# A nanobody against a YwqK family antitoxin

The target is a YwqK family toxin-antitoxin system antitoxin from Flavobacteriia.

Target sequence: MYNYNSIHKALAVGIVLAWVMFHFFTREKNDLKYNNGKPIRTGEVVENLNEGQWVWYHPNGAKNIVGNYHKGKREGVWTIYDSLGQIKMKSNYQNNLLNGEQVYFDQNGKVARTLLYKNDQVVGSH

Starting nanobody, numbered sequentially: QVQLQESGGGLVQPGGSLRLSCAASGTTYNGYPSGWYRQAPGKERELVASIDFLGTTYYAESVEGRFTISRDNVKNTLYLQMNSLKPEDTAMYYCRDLYTDSWGQGTQVTVSS

Structure prediction before any mutation:
């Protein structure tokens, strides 16, 4: 029971909707993965704010950065790894600010340097 | 909020070279993962190259050996040296801070005879 104009308009709307869905899904996947299909990062968003554990990855799939957000703010220990899985740095955050120790590790996994922060300000070091 | 601004795009003949720059400003930290993406008309945006805190690089197969990513942490600037350019490299190129998920507005690269 459709006239020619109604069928044409329905097809056009369907094409636009399919195009929008394709771009939404395709854009999200491309931006979150390396070309080898491995993830660049993972993490949850609750009420448009980062929440819980977030992980960034090296292209080989090894962890690069691991840390936690609470209501979009960095909290607790944030760790940086090299592509072989060795820890290179740990930082302490409170309410998105460096607060506590930031520790650097040498190639043997031993502490090489420690900075002490209070609200993003270095207040001590070794 | 990292603010990213690309420059260095333009029109070049096949076989030519361009160097893209991406200046970062705002409350950024140096050395965290950054990369270049490109999008040609009618194609998906793709990761071209990335570099992490430790200087470890990644390249898409289509550009490996021709493109070089680098970073100057003093200037907070990310670079993409593009050599031996092909018409297939024609695209809008974007820099991205992979840590803060910030994007630049893009710079056009056109490779045409």
């Amino acid at each position: 029971m459709y006239n020619y104009n109604s069928i044409h308009k329905a097809l056009a709307v369907g094409i636009v909707l399919a195009w929008v869905m394709f771009h939404f899904f395709t854009r999200e996947k491309n931006d979150l993965k390396y070309n080898n299909g491995k993830p660049i990062r993972t993490g949850e968003v609750v009420e448009n704010l980062n929440e819980g554990q977030w992980v960034w990855y090296h292209p080989n799939g090894a962890k690069n950065i691991v840390g936690n957000y609470h209501k979009g703010k960095r909290e607790g220990v944030w760790t940086i790894y090299d592509s072989l899985g060795q820890i290179k740095m740990k930082s302490n955050y409170q309410n998105n600010l460096l607060n506590g120790e930031q520790v650097y590790f040498d190639q043997n996994g031993k502490v090489a340097r420690t900075l002490l922060y209070k609200n993003d300000q270095v207040v001590g070091s070794h | 909020q990292v603010q990213l601004q690309e420059s260095g795009g333009g029109l070049v003949q096949p076989g030519g070279s361009l160097r893209l720059s991406c200046a970062a400003s705002g409350t950024t930290y140096n050395g965290y993962p950054s990369g270049w993406y490109r999008q040609a008309p009618g194609k998906e945006r793709e990761l071209v190259a990335s570099i992490d805190f430790l200087g470890t690089t990644y390249y898409a197969e289509s550009v490996e050996g021709r493109f070089t990513i680098s970073r100057d942490n003093v200037k907070n600037t990310l670079y993409l040296q593009m050599n031996s350019l092909k018409p297939e490299d024609t695209a809008m190129y974007y820099c991205r801070d992979l840590y803060t998920d910030s994007w630049g507005q893009g710079t056009q690269v056109t490779v045409s005879s």

All structures and binding effects here are computed predictions, not measurements.

## CDR3 and CDR2 contacts

The first substitution is D to A at binder position 101, where the CDR3 aspartate forms a salt bridge with target R41. It appears to impair predicted binding severely, so the starting sequence remains the working design. No reliable pose emerges, plausibly because alanine cannot pair with the arginine.

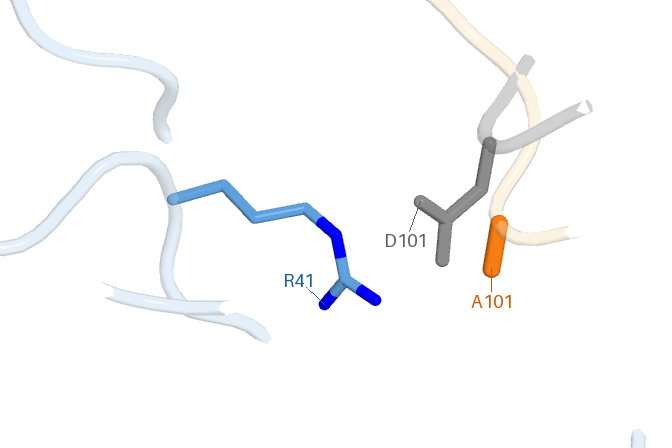
D101A laid onto the earlier pose beside target R41, with the old side chain gray, the new one orange and target residues blue. The close-ups each come from a single predicted structure, whose polar contacts are dashed; the text follows the consensus of the predictions, so the two can differ.

Next is Y to E at position 58. This CDR2 tyrosine lies against target Y34 and P59 and hydrogen-bonds to the N35 backbone. Against the target, the variant is predicted to perform far worse than the working design. Its placement is uncertain; a flexible acid probably substitutes poorly for a flat ring.

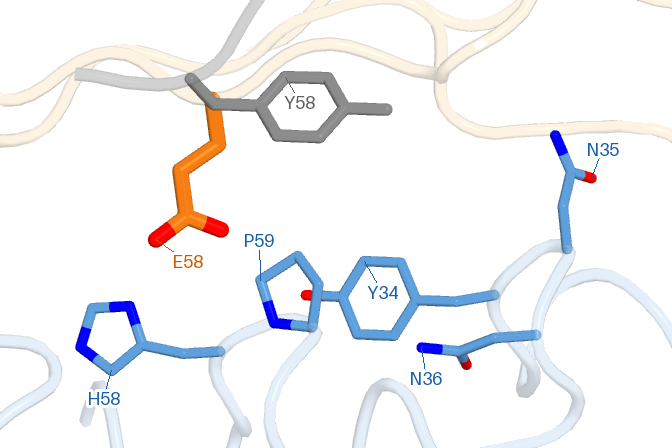
Y58E with target Y34, N35, H58 and P59.

One design combines D to N at position 52, Y to F at 58 and Y to F at 99. Binder D52 hydrogen-bonds to target H58, while Y99 rests on target W56 and W78 and hydrogen-bonds to R74. Computed for the trio: much weaker binding. There is no dependable pose, and the loss cannot be divided among the missing charge and the two missing hydroxyls.

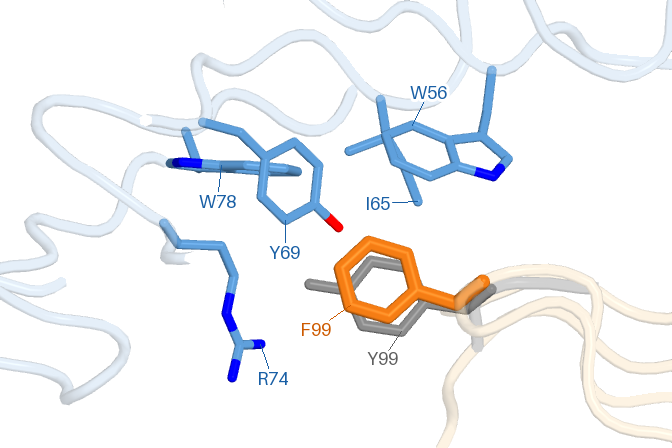
Y99F with target W56, R74 and W78.

Another takes Y to S at position 32, Y to E at 58 and Y to R at 99. Besides the tyrosines at 58 and 99, this removes a CDR1 ring that touches target I65. The set makes the binder's predicted binding far worse, with no settled pose. The glutamate was already costly alone, so little can be inferred about the other two.

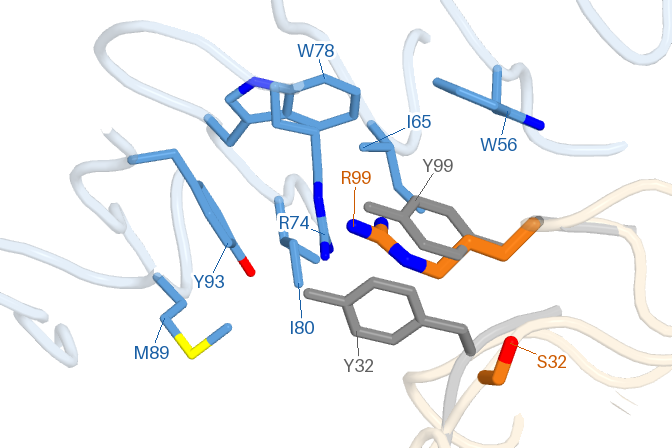
Y99R and Y32S laid onto the earlier pose, near target W56, I65, R74 and W78.

F to E at position 53 comes with L to F at 54 and R to H at 96. Binder F53 contacts target I80, and L54 contacts D82 and K88. Binder R96 touches target D31 and bonds to its backbone, but sits near the like charge of R41. Together the substitutions appear to impair predicted binding. The model cannot place this variant confidently, and no single cause stands out.

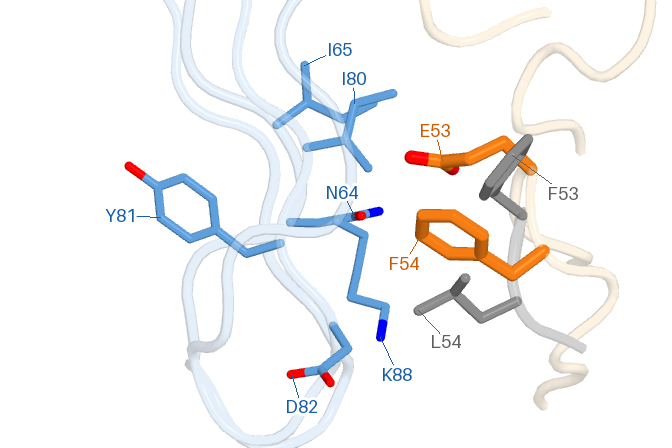
L54F and F53E near target I80, D82 and K88.

L to F at position 54 now stands alone, replacing the leucine against target D82 and K88. The variant is expected to perform far worse than the working design. No firm pose results, and the rigid ring may be too bulky here.

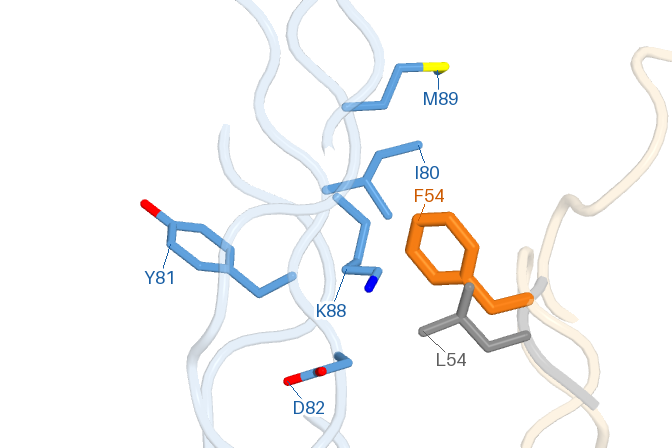
L54F among target I80, D82, K88 and M89.

D to Y at position 101 replaces the partner of target R41 with an aromatic residue. Computed for this substitution: weaker binding. The pose is again unresolved, and both replacements at 101 suggest that the negative charge matters.

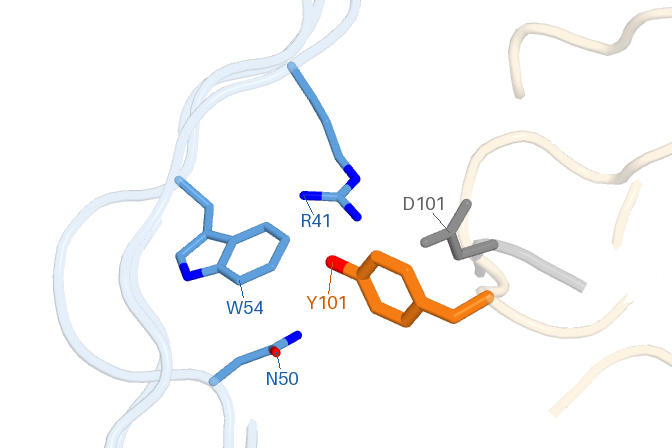
D101Y laid onto the earlier pose near target R41, N50 and W54.

D to A at position 52, Y to H at 58 and R to V at 96 alter the residues facing target H58, Y34 and D31, respectively. They make the binder bind far worse in the prediction, and the starting sequence stays in place. With no trustworthy pose, their effects cannot be separated.

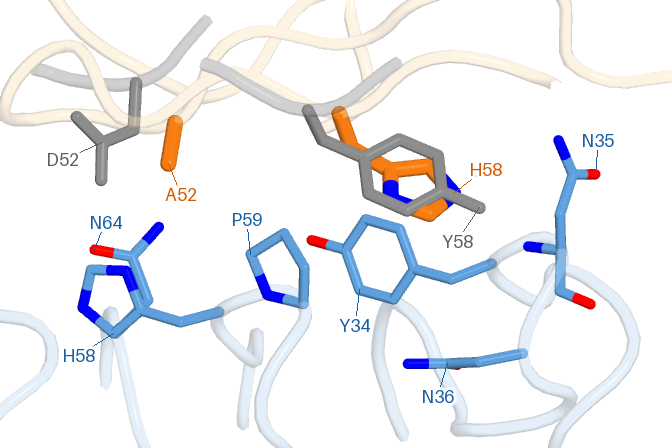
Y58H and D52A near target Y34, N35, H58 and P59.

## CDR1 and the target's strands

The next design takes P to F at position 33, F to R at 53 and R to N at 96. The old residues touch target I65, I80 and D31, respectively. The combination appears to improve predicted binding and becomes the working design.

The pose shifts. Binder F33 lies against target I40 and W56, R53 against I80 and M89, and N96 only grazes R41. Binder Y32 gains contacts with target W78, M89 and S91. Lost are the bonds from binder D52, L98 and D101 to target H58, W56 and R41, respectively. Added nonpolar contact and relief of repulsion near target R41 could both help, but neither is isolated.

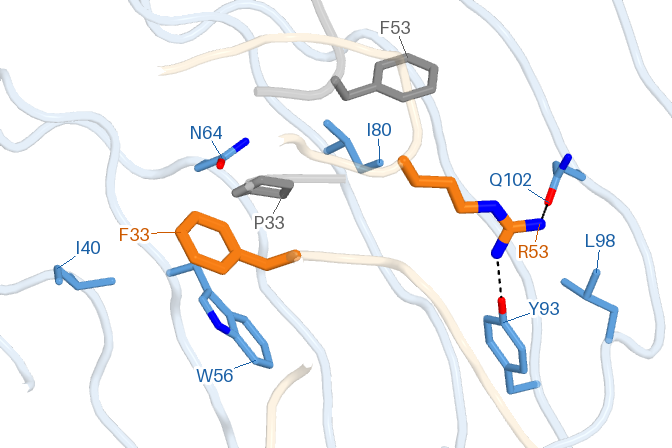
P33F and F53R with target I40, W56 and I80.

F to L at position 33 and R to F at 53 replace those new contacts with target I40, W56, I80 and M89. They come with G to D at 55, which has no steady target contact. The variant is predicted to perform worse than the working design and is set aside.

In a shifted pose, binder L33 keeps only target W56, F53 keeps only M89, and D55 stays unengaged. Binder Y32 loses target I65, W78 and S91. The thinner packing probably outweighs the restored salt bridge from binder D101.

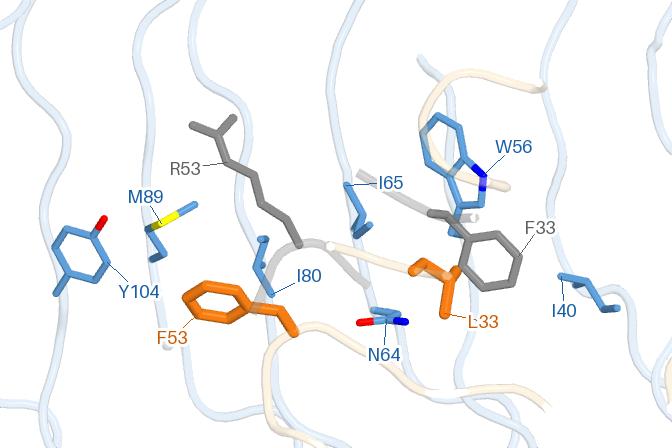
F33L and R53F near target I40, W56, I80 and M89.

Y to R at position 32 replaces a ring that now touches target I65, W78, I80, M89 and Y93 and hydrogen-bonds to S91 and Y93. Computed for this substitution: much weaker binding. No reliable pose is found; a long, charged side chain likely suits this largely nonpolar patch poorly.

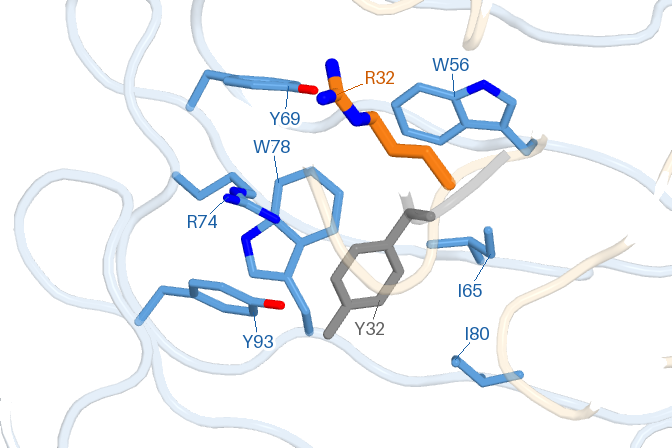
Y32R near target I65, R74, W78, I80 and Y93.

## CDR2 against target Y34, P59 and N64

Y to W at position 58 enlarges the ring resting on target Y34 and P59. It makes the binder's expected binding far worse. The pose is undetermined, but aromatic character alone seems insufficient.

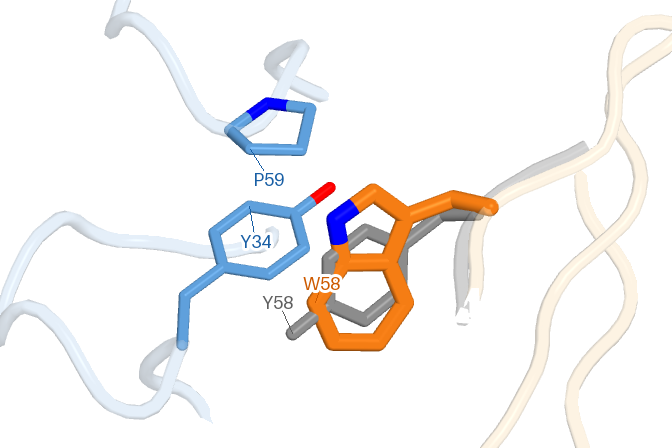
Y58W laid onto the earlier pose beside target Y34 and P59.

D to G at position 52 removes a side chain that now hydrogen-bonds to target N64. It appears to impair predicted binding severely. The model offers no secure placement; glycine may both forfeit the bond and loosen CDR2.

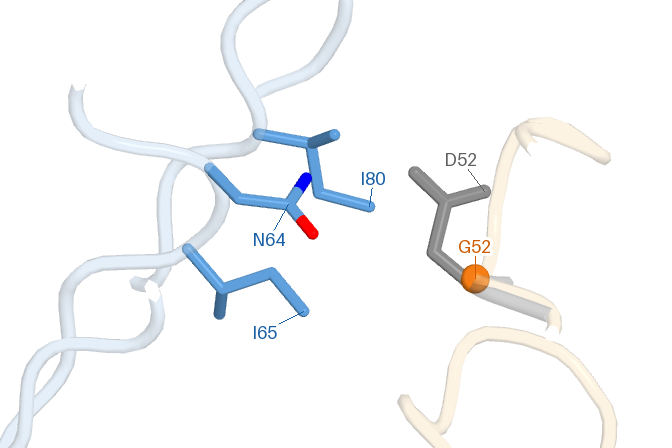
D52G laid onto the earlier pose near target N64, I65 and I80.

Y to F at position 58 removes just the hydroxyl from the ring against target Y34 and P59. The variant is predicted to perform far worse than the working design, which is retained. No convincing pose forms. The hydroxyl seems important, although the working design's contacts show no hydrogen bond to explain why.

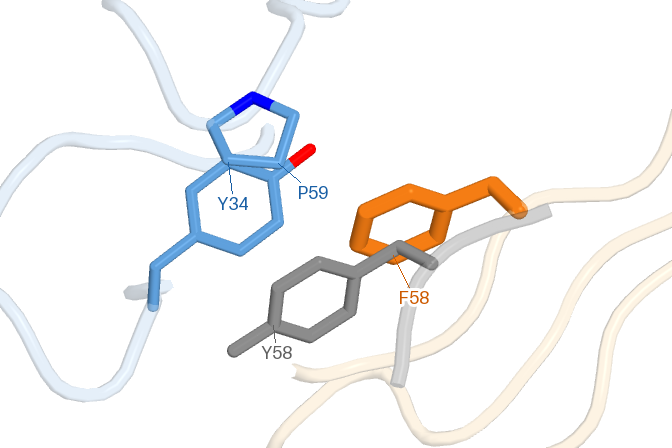
Y58F beside target Y34 and P59.

## The CDR3 tip and the flanking tyrosines

Y to F at position 99 is tried alone, on a tyrosine that now only brushes target N50 and Y69. Computed for this substitution: tighter binding. It is carried into the working design.

The pose moves again, with binder F99 against target W56, I65, R74 and W78. Binder L98 gains target L32 and a backbone bond to R41, and the D101 salt bridge returns. Binder Y32 gives up target W78 and S91, and L47 loses I40. Dropping the hydroxyl may let the ring settle on the nonpolar surface.

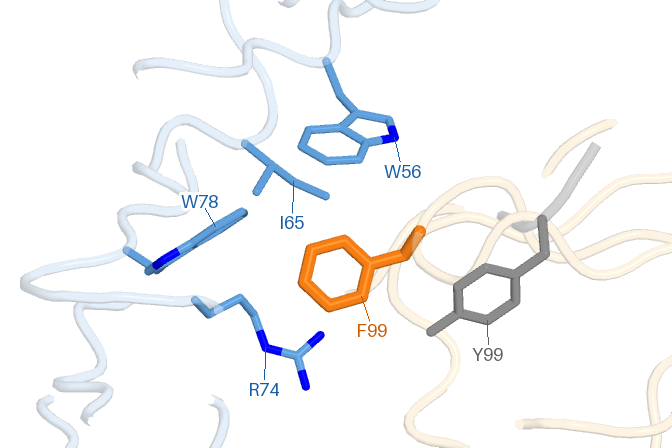
Y99F, with the old binder laid onto the new pose, near target W56, I65, R74 and W78.

Y to D at position 58 replaces a ring that touches target Y34 and P59 and once more bonds to the N35 backbone. It makes the binder bind far worse in the model and is discarded. Binder D58 still reaches target Y34 and P59 but loses that bond, and D101 loses a salt bridge to target K29. New contacts from binder F33 and D52 evidently do not compensate. Position 58 seems to need tyrosine's shape and hydroxyl together.

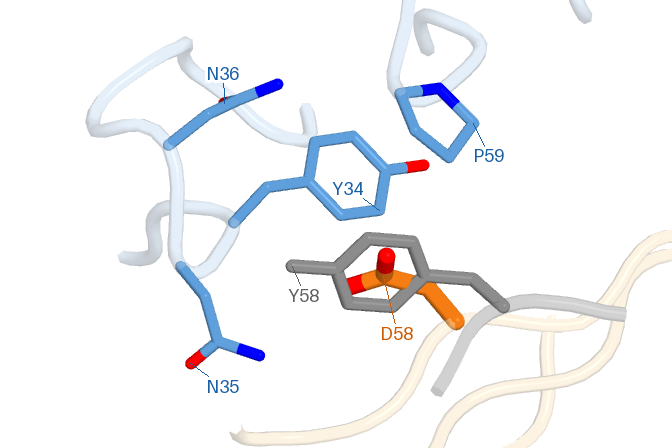
Y58D with target Y34, N35 and P59.

F to V at position 99 shrinks the residue against target W56, I65, R74 and W78. It appears to improve predicted binding and joins the working design.

Binder V99 keeps both tryptophans and adds a backbone hydrogen bond to target Y69. In CDR1, T28 and N30 now bond to target R74, and N30 also to Y93, while binder L47 loses target Y34. The compact side chain may leave R74 free to meet CDR1.

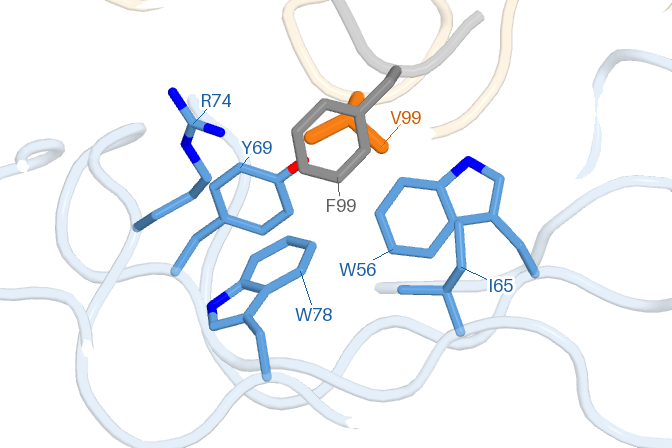
F99V with target W56, Y69, R74 and W78.

Y to S at position 32 removes a ring that contacts target I65, I80 and Y93 and hydrogen-bonds to S91 and Y93. The variant is predicted to perform on par with the working design, which keeps its tyrosine. Binder S32 scarcely reaches target I65, L47 regains target Y34, and Y58 loses packing with N35. These contacts do not explain why so little changes.

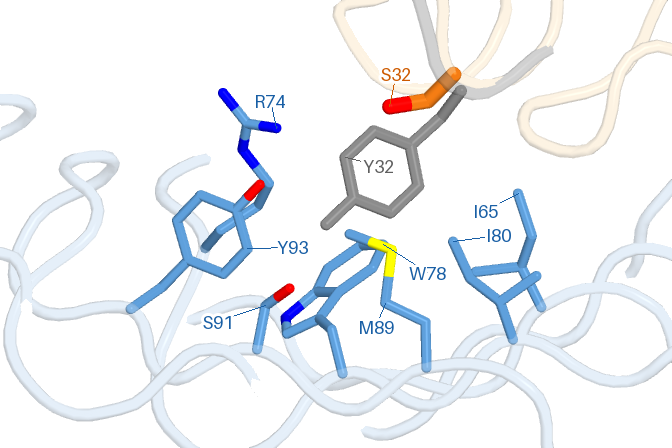
Y32S near target I65, I80, S91 and Y93.

Y to K at position 32 replaces the same ring and its bonds to target S91 and Y93. Computed for this substitution: much weaker binding, so the tyrosine stays. No dependable pose emerges. Since serine is tolerated and arginine was not, the likely problem is a long cation among nonpolar residues and near target R74.

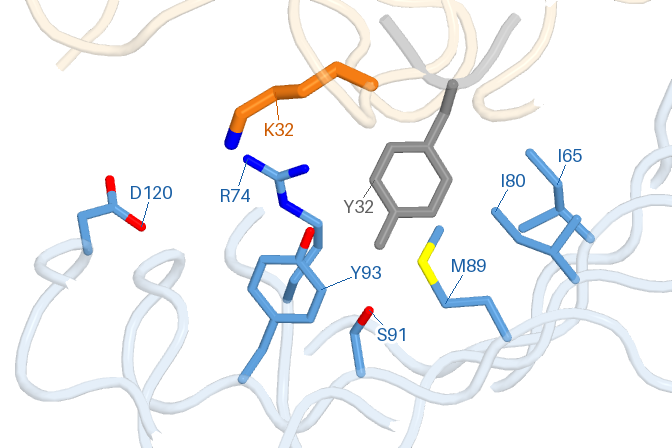
Y32K near target I65, R74, I80 and Y93.

## The interface as a whole

The best design differs from the start by P to F at position 33, F to R at 53, R to N at 96 and Y to V at 99. Its modelled interface is confident, and it is predicted to bind far better than the starting nanobody.

Final sequence: QVQLQESGGGLVQPGGSLRLSCAASGTTYNGYFSGWYRQAPGKERELVASIDRLGTTYYAESVEGRFTISRDNVKNTLYLQMNSLKPEDTAMYYCNDLVTDSWGQGTQVTVSS

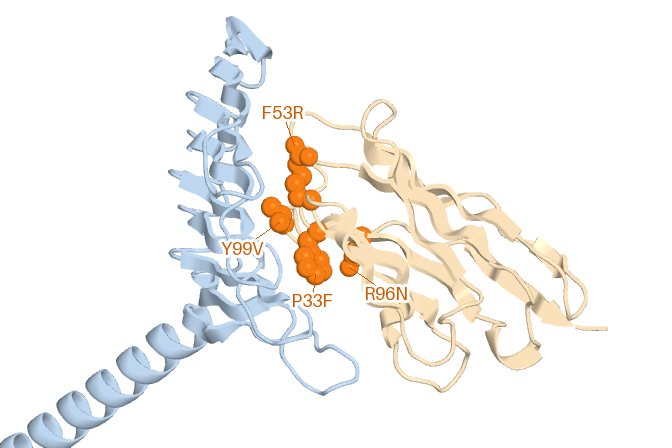
The final complex, with the target pale blue, the binder pale orange and side chains that differ from the start as orange spheres.

The predictions favor nonpolar cover over the target's strands. Binder position 99 does best with a compact valine against target W56 and W78. F33 covers target I40, W56 and I65, and R53 lies along I80 and M89, though these two and N96 are supported only as a group.

They also favor keeping binder Y58 against target Y34, N35 and P59, L54 against I80, D82 and K88, D52 bonded to N64, and D101 paired with R41. Binder position 32 accepts tyrosine or serine in the final setting.

The substitutions to avoid, by these predictions, are arginine or lysine at binder position 32, glycine at 52, phenylalanine at 54, neutral replacements at 101, and every tested alternative to tyrosine at 58.